Q: The starting design is a nanobody with this sequence: QVQLVESGGGLVQPRGSLRLSCAASGFTFDNYLMSWYRQAPGKEREMVSTISNDGRATNYSDSVKGRFTISRDNAKNTVYLHMNSLKPEDTAVYYCNAYTGDDEPWGQGTQVTVSS

Its target is a DUF393 domain-containing protein from Pseudobdellovibrionaceae: MNNMETEQKLKVYYDGLCVLCSKEMDHYKRQKGAELISFLDICAKDFDAAKEGVDPIQVHKIMHVRRTDGGLATRVDAFIEIWNVLPKYNRAAKIAKNPFVRKGLDFGYSMFAKVRPFLPRNKAADDCKNSPYCIR

Predicted starting complex, target first:
Amino acid sequence: MNNMETEQKLKVYYDGLCVLCSKEMDHYKRQKGAELISFLDICAKDFDAAKEGVDPIQVHKIMHVRRTDGGLATRVDAFIEIWNVLPKYNRAAKIAKNPFVRKGLDFGYSMFAKVRPFLPRNKAADDCKNSPYCIR
Amino acid sequence: QVQLVESGGGLVQPRGSLRLSCAASGFTFDNYLMSWYRQAPGKEREMVSTISNDGRATNYSDSVKGRFTISRDNAKNTVYLHMNSLKPEDTAVYYCNAYTGDDEPWGQGTQVTVSS
């Protein structure tokens, strides 16, 4: 009855079929502060981009994080949101907010995004329906 | 030195309410998330609720969801736990904790007793 508004978590949309991405999220899940984050696998059978209010193509191409106020952060800003709630990474979040550092990180992210489709993936029969990087 | 002082505990009847406070000093309060833990006699300390450094993100254990509300006032260096619909199972010593480092000390805690 009031449960929807008593807990406000950061939502992290990640590609569960990407080995590197999954390992990174598993690392965050073990950190103190991870209880403030809801990790959503965009390749899960029950994932619904429309219900989450994200573009179904873009959510597979770049990192998305839903802030508690409902706004979206993408790319480097998405990682900054994650780092800000994890005490171990609070300093990284502050450094990454520096405009020159942020610009350099965003450039590096753009280079990574170009090679991301070629990274190793976990395979499952039905998960391929939900990812533009799935090759059957 | 990090200091955490819990207060506001007491004896309350079932379905009653209490508001716990935790006054913090010795660190930059608004840089760190804060958590409430509780420990009942003969049980391990368990997490009750966590709130982010800016107060925007919160988490609750399943046993307290919908009944407890965590909040913080960074101007007063204080974190709160508003407890409603209290049950005898909520009887415990309540502690707040900040993750400023790996080995920060626990405070004395504040006793909450819900009569059966």
């Amino acid at each position: 009855m009031n449960n929807m508004e008593t807990e406000q978590k950061l939502k992290v949309y990640y590609d569960g079929l990407c080995v590197l991405c999954s390992k990174e999220m598993d690392h965050y899940k073990r950190q103190k502060g991870a209880e403030l984050i809801s990790f959503l696998d965009i390749c899960a059978k029950d994932f619904d981009a429309a219900k989450e209010g994200v573009d179904p193509i873009q959510v597979h191409k770049i990192m998305h994080v839903r802030r508690t106020d409902g706004g979206l952060a993408t790319r480097v800003d998405a990682f900054i949101e994650i780092w800000n709630v994890l005490p171990k990474y609070n300093r990284a979040a502050k450094i990454a907010k520096n405009p020159f550092v942020r610009k350099g990180l965003d450039f590096g992210y753009s280079m990574f995004a170009k090679v991301r489709p070629f990274l190793p993936r976990n395979k499952a029969a039905d998960d391929c329906k939900n990812s533009p990087y799935c090759i059957r | 030195q990090v200091q955490l002082v819990e207060s506001g505990g007491g004896l309350v009847q079932p379905r009653g309410s209490l508001r716990l406070s935790c006054a913090a000093s010795g660190f930059t309060f608004d840089n760190y998330l804060m958590s409430w833990y509780r420990q009942a006699p003969g049980k391990e300390r368990e997490m009750v609720s966590t709130i982010s450094n800016d107060g925007r993100a919160t988490n609750y254990s399943d046993s307290v969801k919908g009944r407890f509300t965590i909040s913080r006032d960074n101007a007063k260096n204080t974190v709160y736990l508003h407890m409603n619909s209290l049950k005898p199972e909520d009887t415990a010593v309540y502690y707040c904790n900040a993750y400023t480092g790996d080995d920060e000390p626990w405070g004395q805690g504040t006793q909450v007793t819900v009569s059966s």

How does the binder sit?

A: All structures and binding effects here are computed, not measured, and may be mistaken. Numbering is sequential along each chain, without an antibody scheme.

In the binder's CDR2, Thr50 hydrogen-bonds to target Glu35, Ala57 rests against target Leu36, and Thr58 pairs backbones with target Gln8. Framework residues Tyr60 and Lys65 hold target Glu7, while Leu33 in CDR1 and Tyr99 in CDR3 meet target Pro87.

Q: What does Tyr99Asn do to the binder?

A: The mutant ranks much lower than the start. Asparagine still touches target Lys32 but loses tyrosine's hydrogen bond to it and the packing against target Pro87. Binder Ser35 also loses its bond to Lys32, so a looser hold on that lysine may contribute.

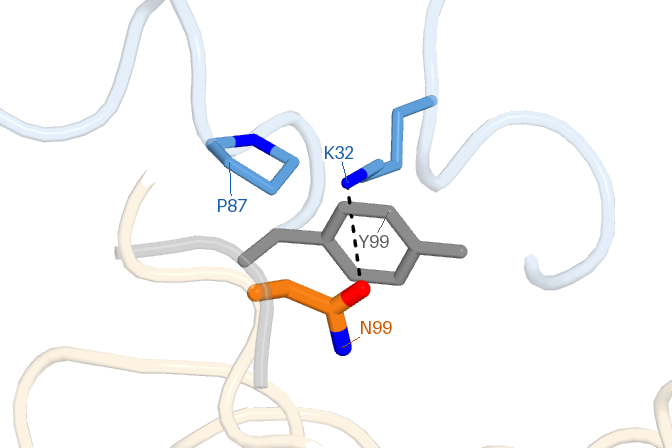
Tyr99Asn near target Lys32 and Pro87, with the old side chain gray, the new one orange and target residues blue. Here and below, any dashes link polar atoms that lie close in one sampled model; the description keeps to bonds found in a majority of the models.

Q: What about Asn53Arg with Ala57Leu, both in CDR2?

A: The pair ranks higher and becomes the running best. Asn53 only grazes target Asn84 and Asn90, whereas arginine hydrogen-bonds to the first and lies against the second. Leucine extends alanine's contact with target Leu36 to Lys9, Leu10 and Val85, plausibly filling a largely nonpolar patch. Two hydrogen bonds elsewhere are lost.

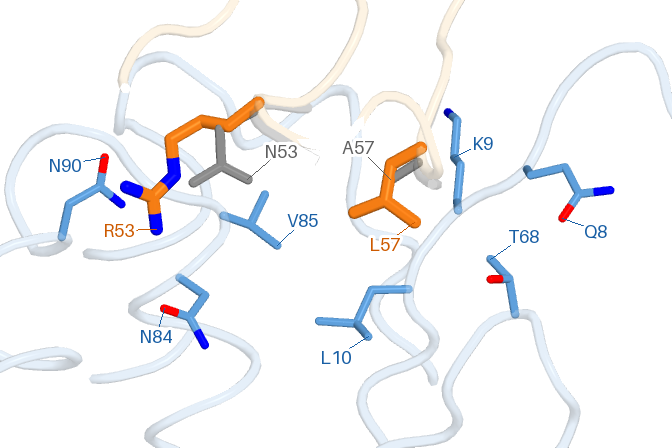
Ala57Leu and Asn53Arg with target Lys9, Leu10, Asn84, Val85 and Asn90.

Q: And adding Arg56Lys, Asn59Ala and Glu104Ser?

A: This is expected to enhance affinity, and all three changes carry forward. In CDR2, Ala59 gives up asparagine's hydrogen bond to target Lys9, keeps touching Glu35 and gains Leu36. Binder position 56 stays peripheral, and 104 in CDR3 has no lasting contact either way. No single change can be credited.

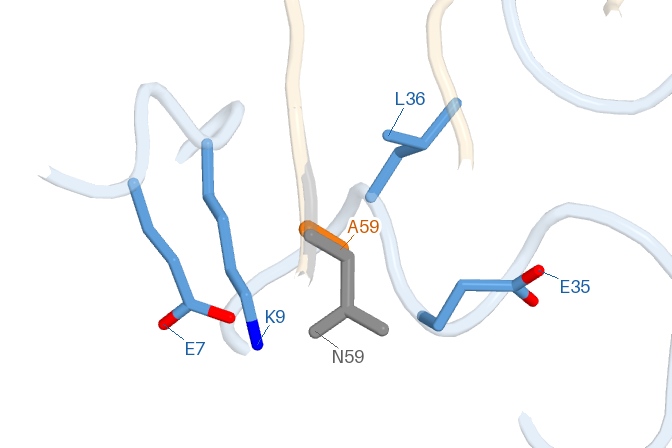
Asn59Ala with target Glu7, Lys9, Glu35 and Leu36.

Q: How do Ser52Asn and Tyr99Asp fare?

A: They are predicted to be tolerated, ranking about level, so the running best stays. Binder position 52 brushes target Leu36 either way. Asp99 keeps contact with target Lys32 but not Pro87, and binder Arg53 leaves target Asn90. A negative charge near the lysine might offset these losses.

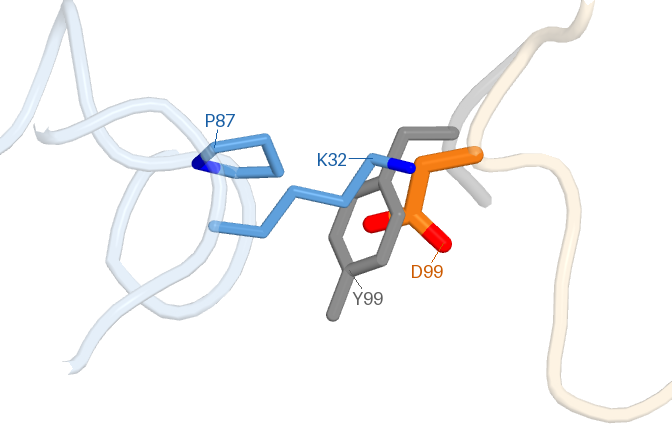
Tyr99Asp with target Lys32 and Pro87.

Q: What happens with Leu57Val?

A: It underperforms badly in silico. Valine retains target Lys9 and Leu36 but loses Leu10 and Val85. New contacts with target Thr68 apparently cannot make up for its shorter reach into the nonpolar patch.

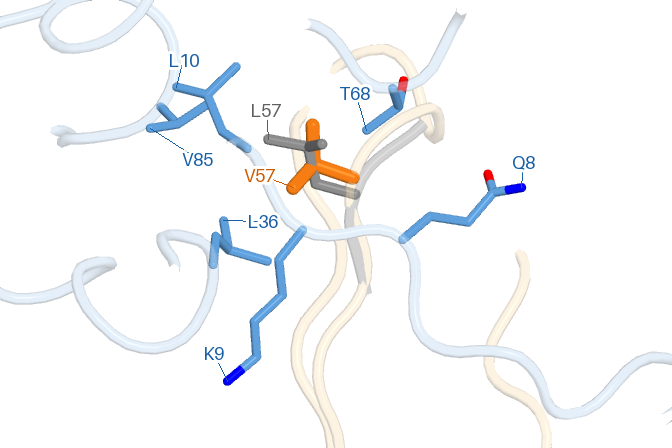
Leu57Val with target Lys9, Leu10, Leu36, Thr68 and Val85.

Q: And Leu57Ala?

A: This reversion ranks far lower. Of leucine's packing partners only target Leu36 remains, although the backbone of binder Lys56 gains a bond to target Thr68. Made alone, the change supports a real contribution from leucine in the predictions.

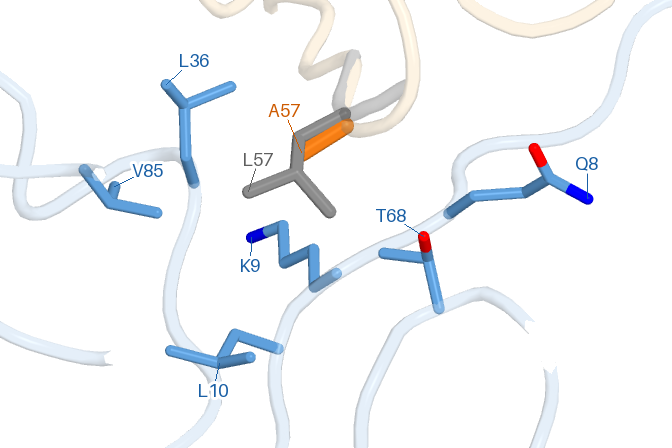
Leu57Ala with target Lys9, Leu10, Leu36, Thr68 and Val85.

Q: What does Ala59Lys do?

A: It is expected to reduce affinity sharply. Lysine forms a salt bridge with target Glu7, but loses Leu36 and approaches the target's positive Lys9. Binder Met47 also comes off target Glu35. Repulsion and poorer packing probably outweigh the new bridge.

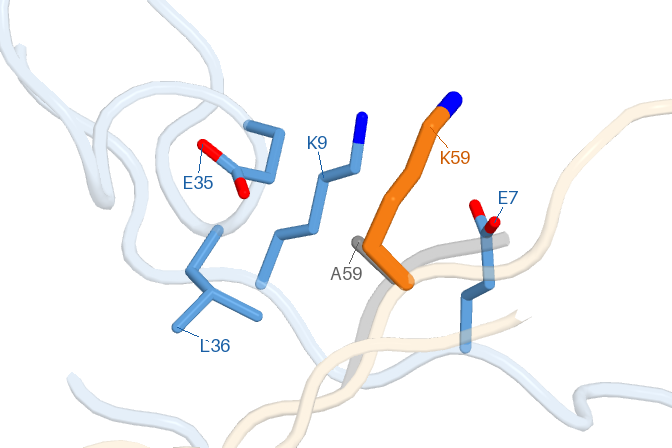
Ala59Lys with target Glu7, Lys9, Glu35 and Leu36.

Q: How about Leu33Val, Arg53Lys and Tyr99Phe?

A: Together they are predicted to be very damaging. Val33 keeps target Pro87 and adds Leu36, Lys53 hydrogen-bonds to target Asn90 as well as Asn84, and Phe99 packs as tyrosine does. These contacts do not explain the drop.

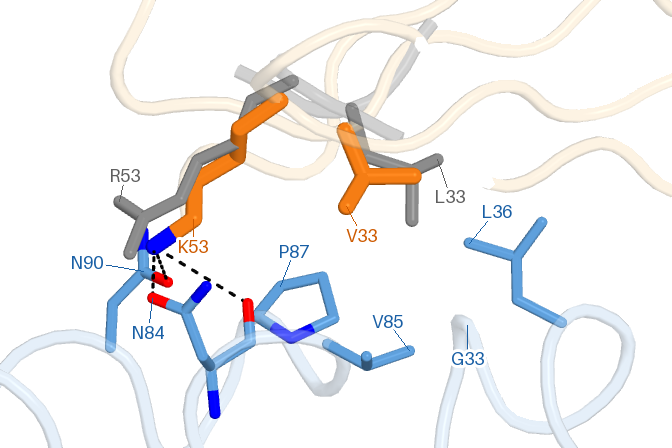
Leu33Val and Arg53Lys with target Leu36, Asn84, Pro87 and Asn90.

Q: And Ser52Ala with Ala59Leu?

A: The mutant ranks far below the running best. It cannot be placed reliably, so its contacts are unknown. Leucine may be too bulky where Ala59 meets target Glu35 and Leu36, but the two changes are not separated.

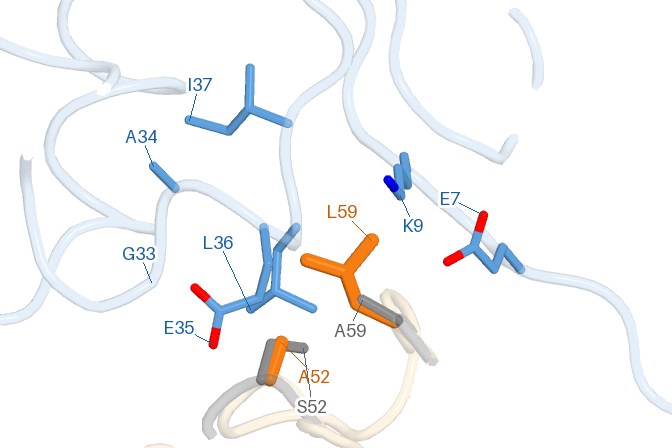
Ala59Leu and Ser52Ala laid onto the earlier pose, near target Lys9, Glu35 and Leu36.

Q: What comes of Arg53Phe with Lys56Gly?

A: They underperform in silico. Phenylalanine loses arginine's hydrogen bond to target Asn84 and its contact with Asn90, while binder position 56 remains marginal. A nonpolar ring may suit those amides poorly, though glycine could also loosen the loop.

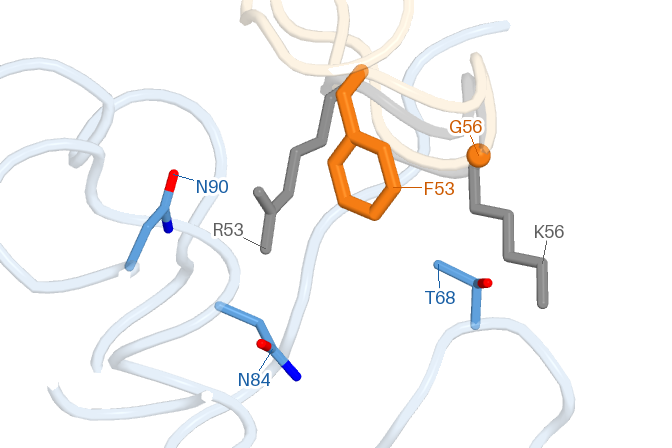
Arg53Phe and Lys56Gly with target Thr68, Asn84 and Asn90.

Q: What about Leu57Lys, Ala59Val and Tyr99His?

A: A large loss of affinity is predicted. All three replace residues that pack against the target, but without a trustworthy model of the complex, the cause stays open.

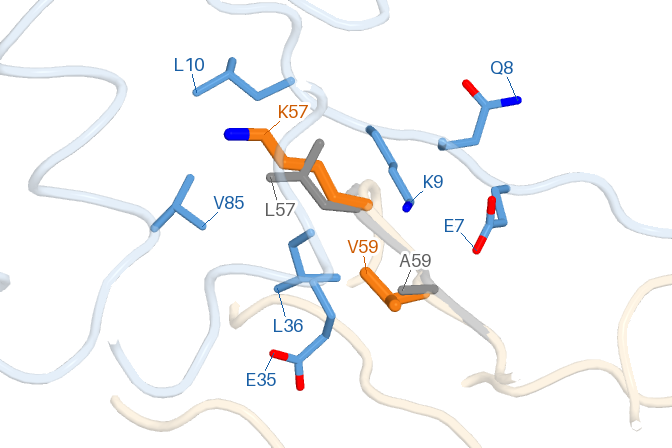
Leu57Lys and Ala59Val laid onto the earlier pose, near target Lys9, Glu35, Leu36 and Val85.

Q: And Asp30Arg, Ala59Asn and Tyr99Leu?

A: This mutant ranks much lower. Asn59 regains its bond to target Lys9 but loses Leu36, and Leu99 lacks tyrosine's hold on target Lys32 and Pro87. Position 30 in CDR1 has no stable contact before or after. Binder Met47 and Arg53 also lose packing, so the cost may be spread out.

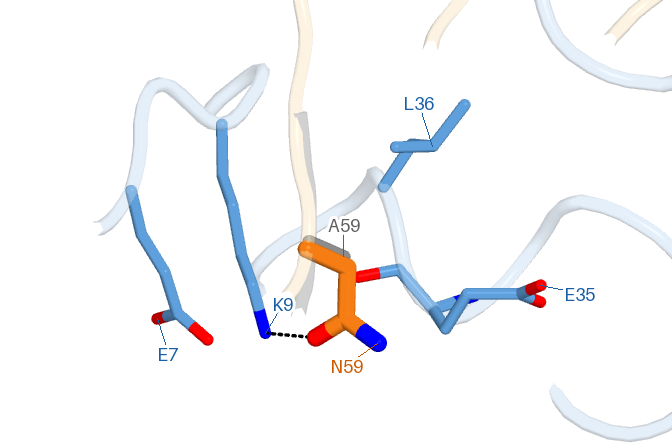
Ala59Asn with target Glu7, Lys9, Glu35 and Leu36.

Q: How does Thr50Lys fare?

A: It is expected to reduce affinity. A salt bridge replaces threonine's hydrogen bond to target Glu35, and contact with target Leu36 disappears. A compact residue touching both seems to suit this spot better than a complementary charge.

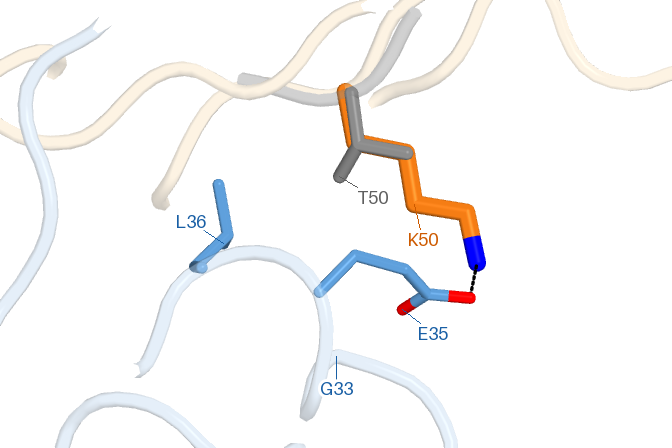
Thr50Lys with target Gly33, Glu35 and Leu36.

Q: What does Thr100Asp do in CDR3?

A: It is predicted to be advantageous and joins the running best. Threonine has no lasting contact, and aspartate only skims target Pro87. However, binder Asn97 and Ser104 gain hydrogen bonds to target Lys32, and the backbone of binder Gly101 gains one to target Lys88. Aspartate may settle the loop against this positively charged area.

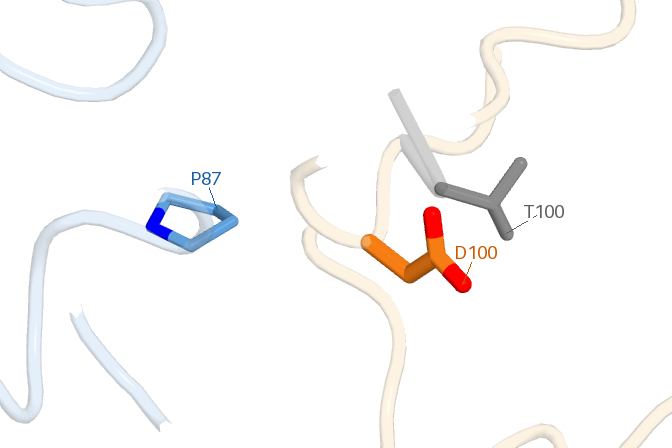
Thr100Asp with target Pro87.

Q: And Thr50Trp?

A: It ranks far lower. No dependable binding arrangement emerges. The large ring plausibly cannot fit where threonine meets target Glu35 and Leu36.

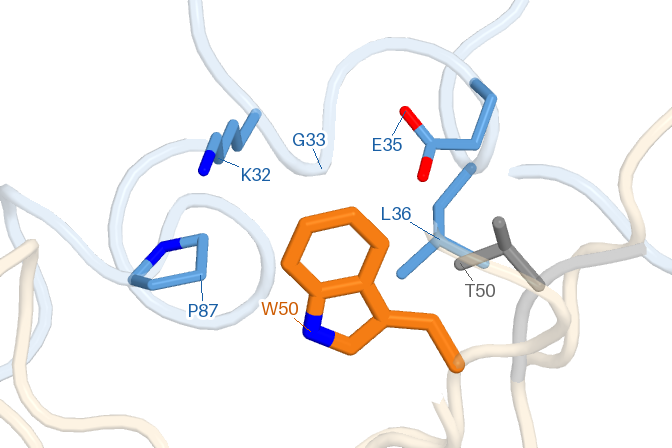
Thr50Trp with target Lys32, Glu35, Leu36 and Pro87.

Q: What about Ser52Lys with Gly101Phe?

A: The pair underperforms heavily in silico. Its placement is too uncertain to read contacts from. Both changes add bulk, near target Leu36 and Lys88 respectively, and either could disturb the fit.

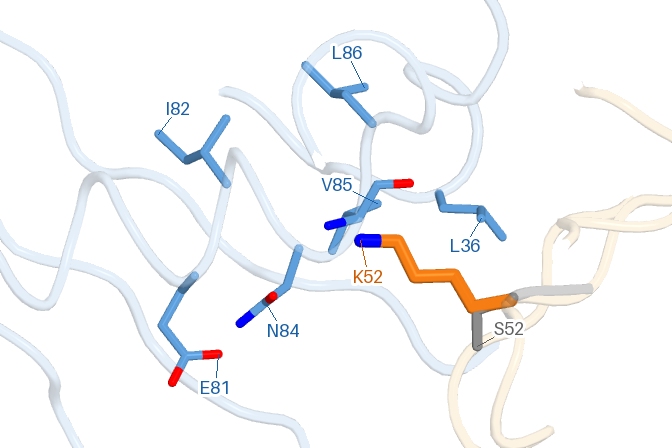
Ser52Lys laid onto the earlier pose, near target Leu36, Asn84 and Val85.

Q: How do Lys56Arg, Leu57Ile and Tyr99Phe compare?

A: They rank lower. Isoleucine keeps target Lys9 and Leu36 but misses Val85, while binder positions 56 and 99 keep their contacts. Binder Gly101 loses its bond to target Lys88, and binder Thr69 gains one to target Met4. Side-chain shape at 57 may matter, though it is not isolated here.

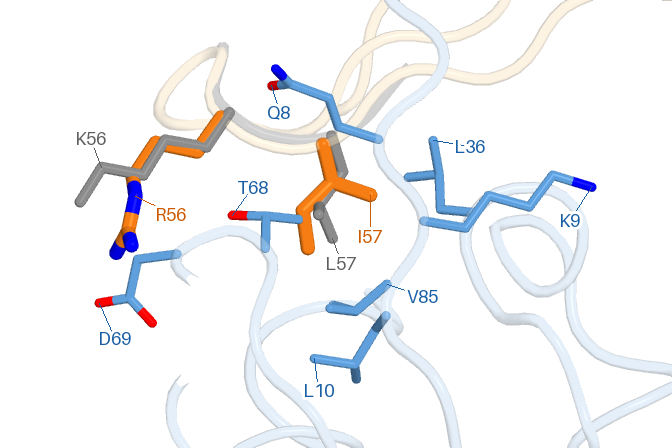
Leu57Ile and Lys56Arg with target Gln8, Lys9, Leu36, Thr68 and Val85.

Q: And Leu57Lys alone?

A: It is predicted to be severely damaging. Lysine loses leucine's contacts with target Lys9, Leu36 and Val85 and finds no stable partner. The binder shifts, and its Gly101 and Ser104 lose their hydrogen bonds. A positive charge probably sits poorly in a nonpolar patch bordered by another lysine.

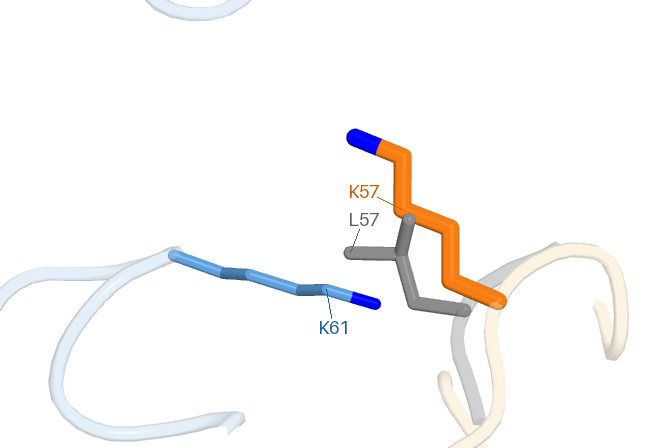
Leu57Lys with target Lys61, the old binder laid onto the new pose.

Q: Which design is best overall?

A: The one carrying Asn53Arg, Arg56Lys, Ala57Leu, Asn59Ala, Thr100Asp and Glu104Ser. It ranks far higher than the start, and its interface is predicted with confidence.

Its sequence is: QVQLVESGGGLVQPRGSLRLSCAASGFTFDNYLMSWYRQAPGKEREMVSTISRDGKLTAYSDSVKGRFTISRDNAKNTVYLHMNSLKPEDTAVYYCNAYDGDDSPWGQGTQVTVSS

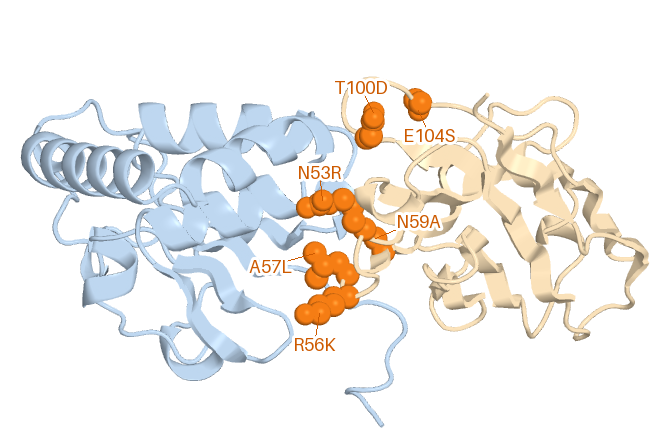
The final complex, with the target pale blue, the binder pale orange and side chains that differ from the start as orange spheres.

Q: What does this target want from a binder?

A: The predictions most clearly favor leucine at binder position 57, against target Lys9, Leu36 and Val85. They also favor compact Thr50 and Ala59 beside target Glu35 and Leu36 and, less certainly, a hydrogen-bonding Arg53 near target Asn84 and Asn90. Binder Thr58, Tyr60 and Lys65 hold target Glu7 and Gln8, though no mutant tests them.

In CDR3, they favor an acidic residue at 100, with its neighbors bonding to target Lys32 and Lys88 and binder Asp102 forming a salt bridge with target Arg91. Tyr99 spans target Lys32 and Pro87, although aspartate there is tolerated alongside Ser52Asn.

They disfavor shorter side chains or lysine at 57, lysine or tryptophan at 50, and lysine at 59. At both 50 and 59, a new salt bridge appears not to repay the packing it displaces.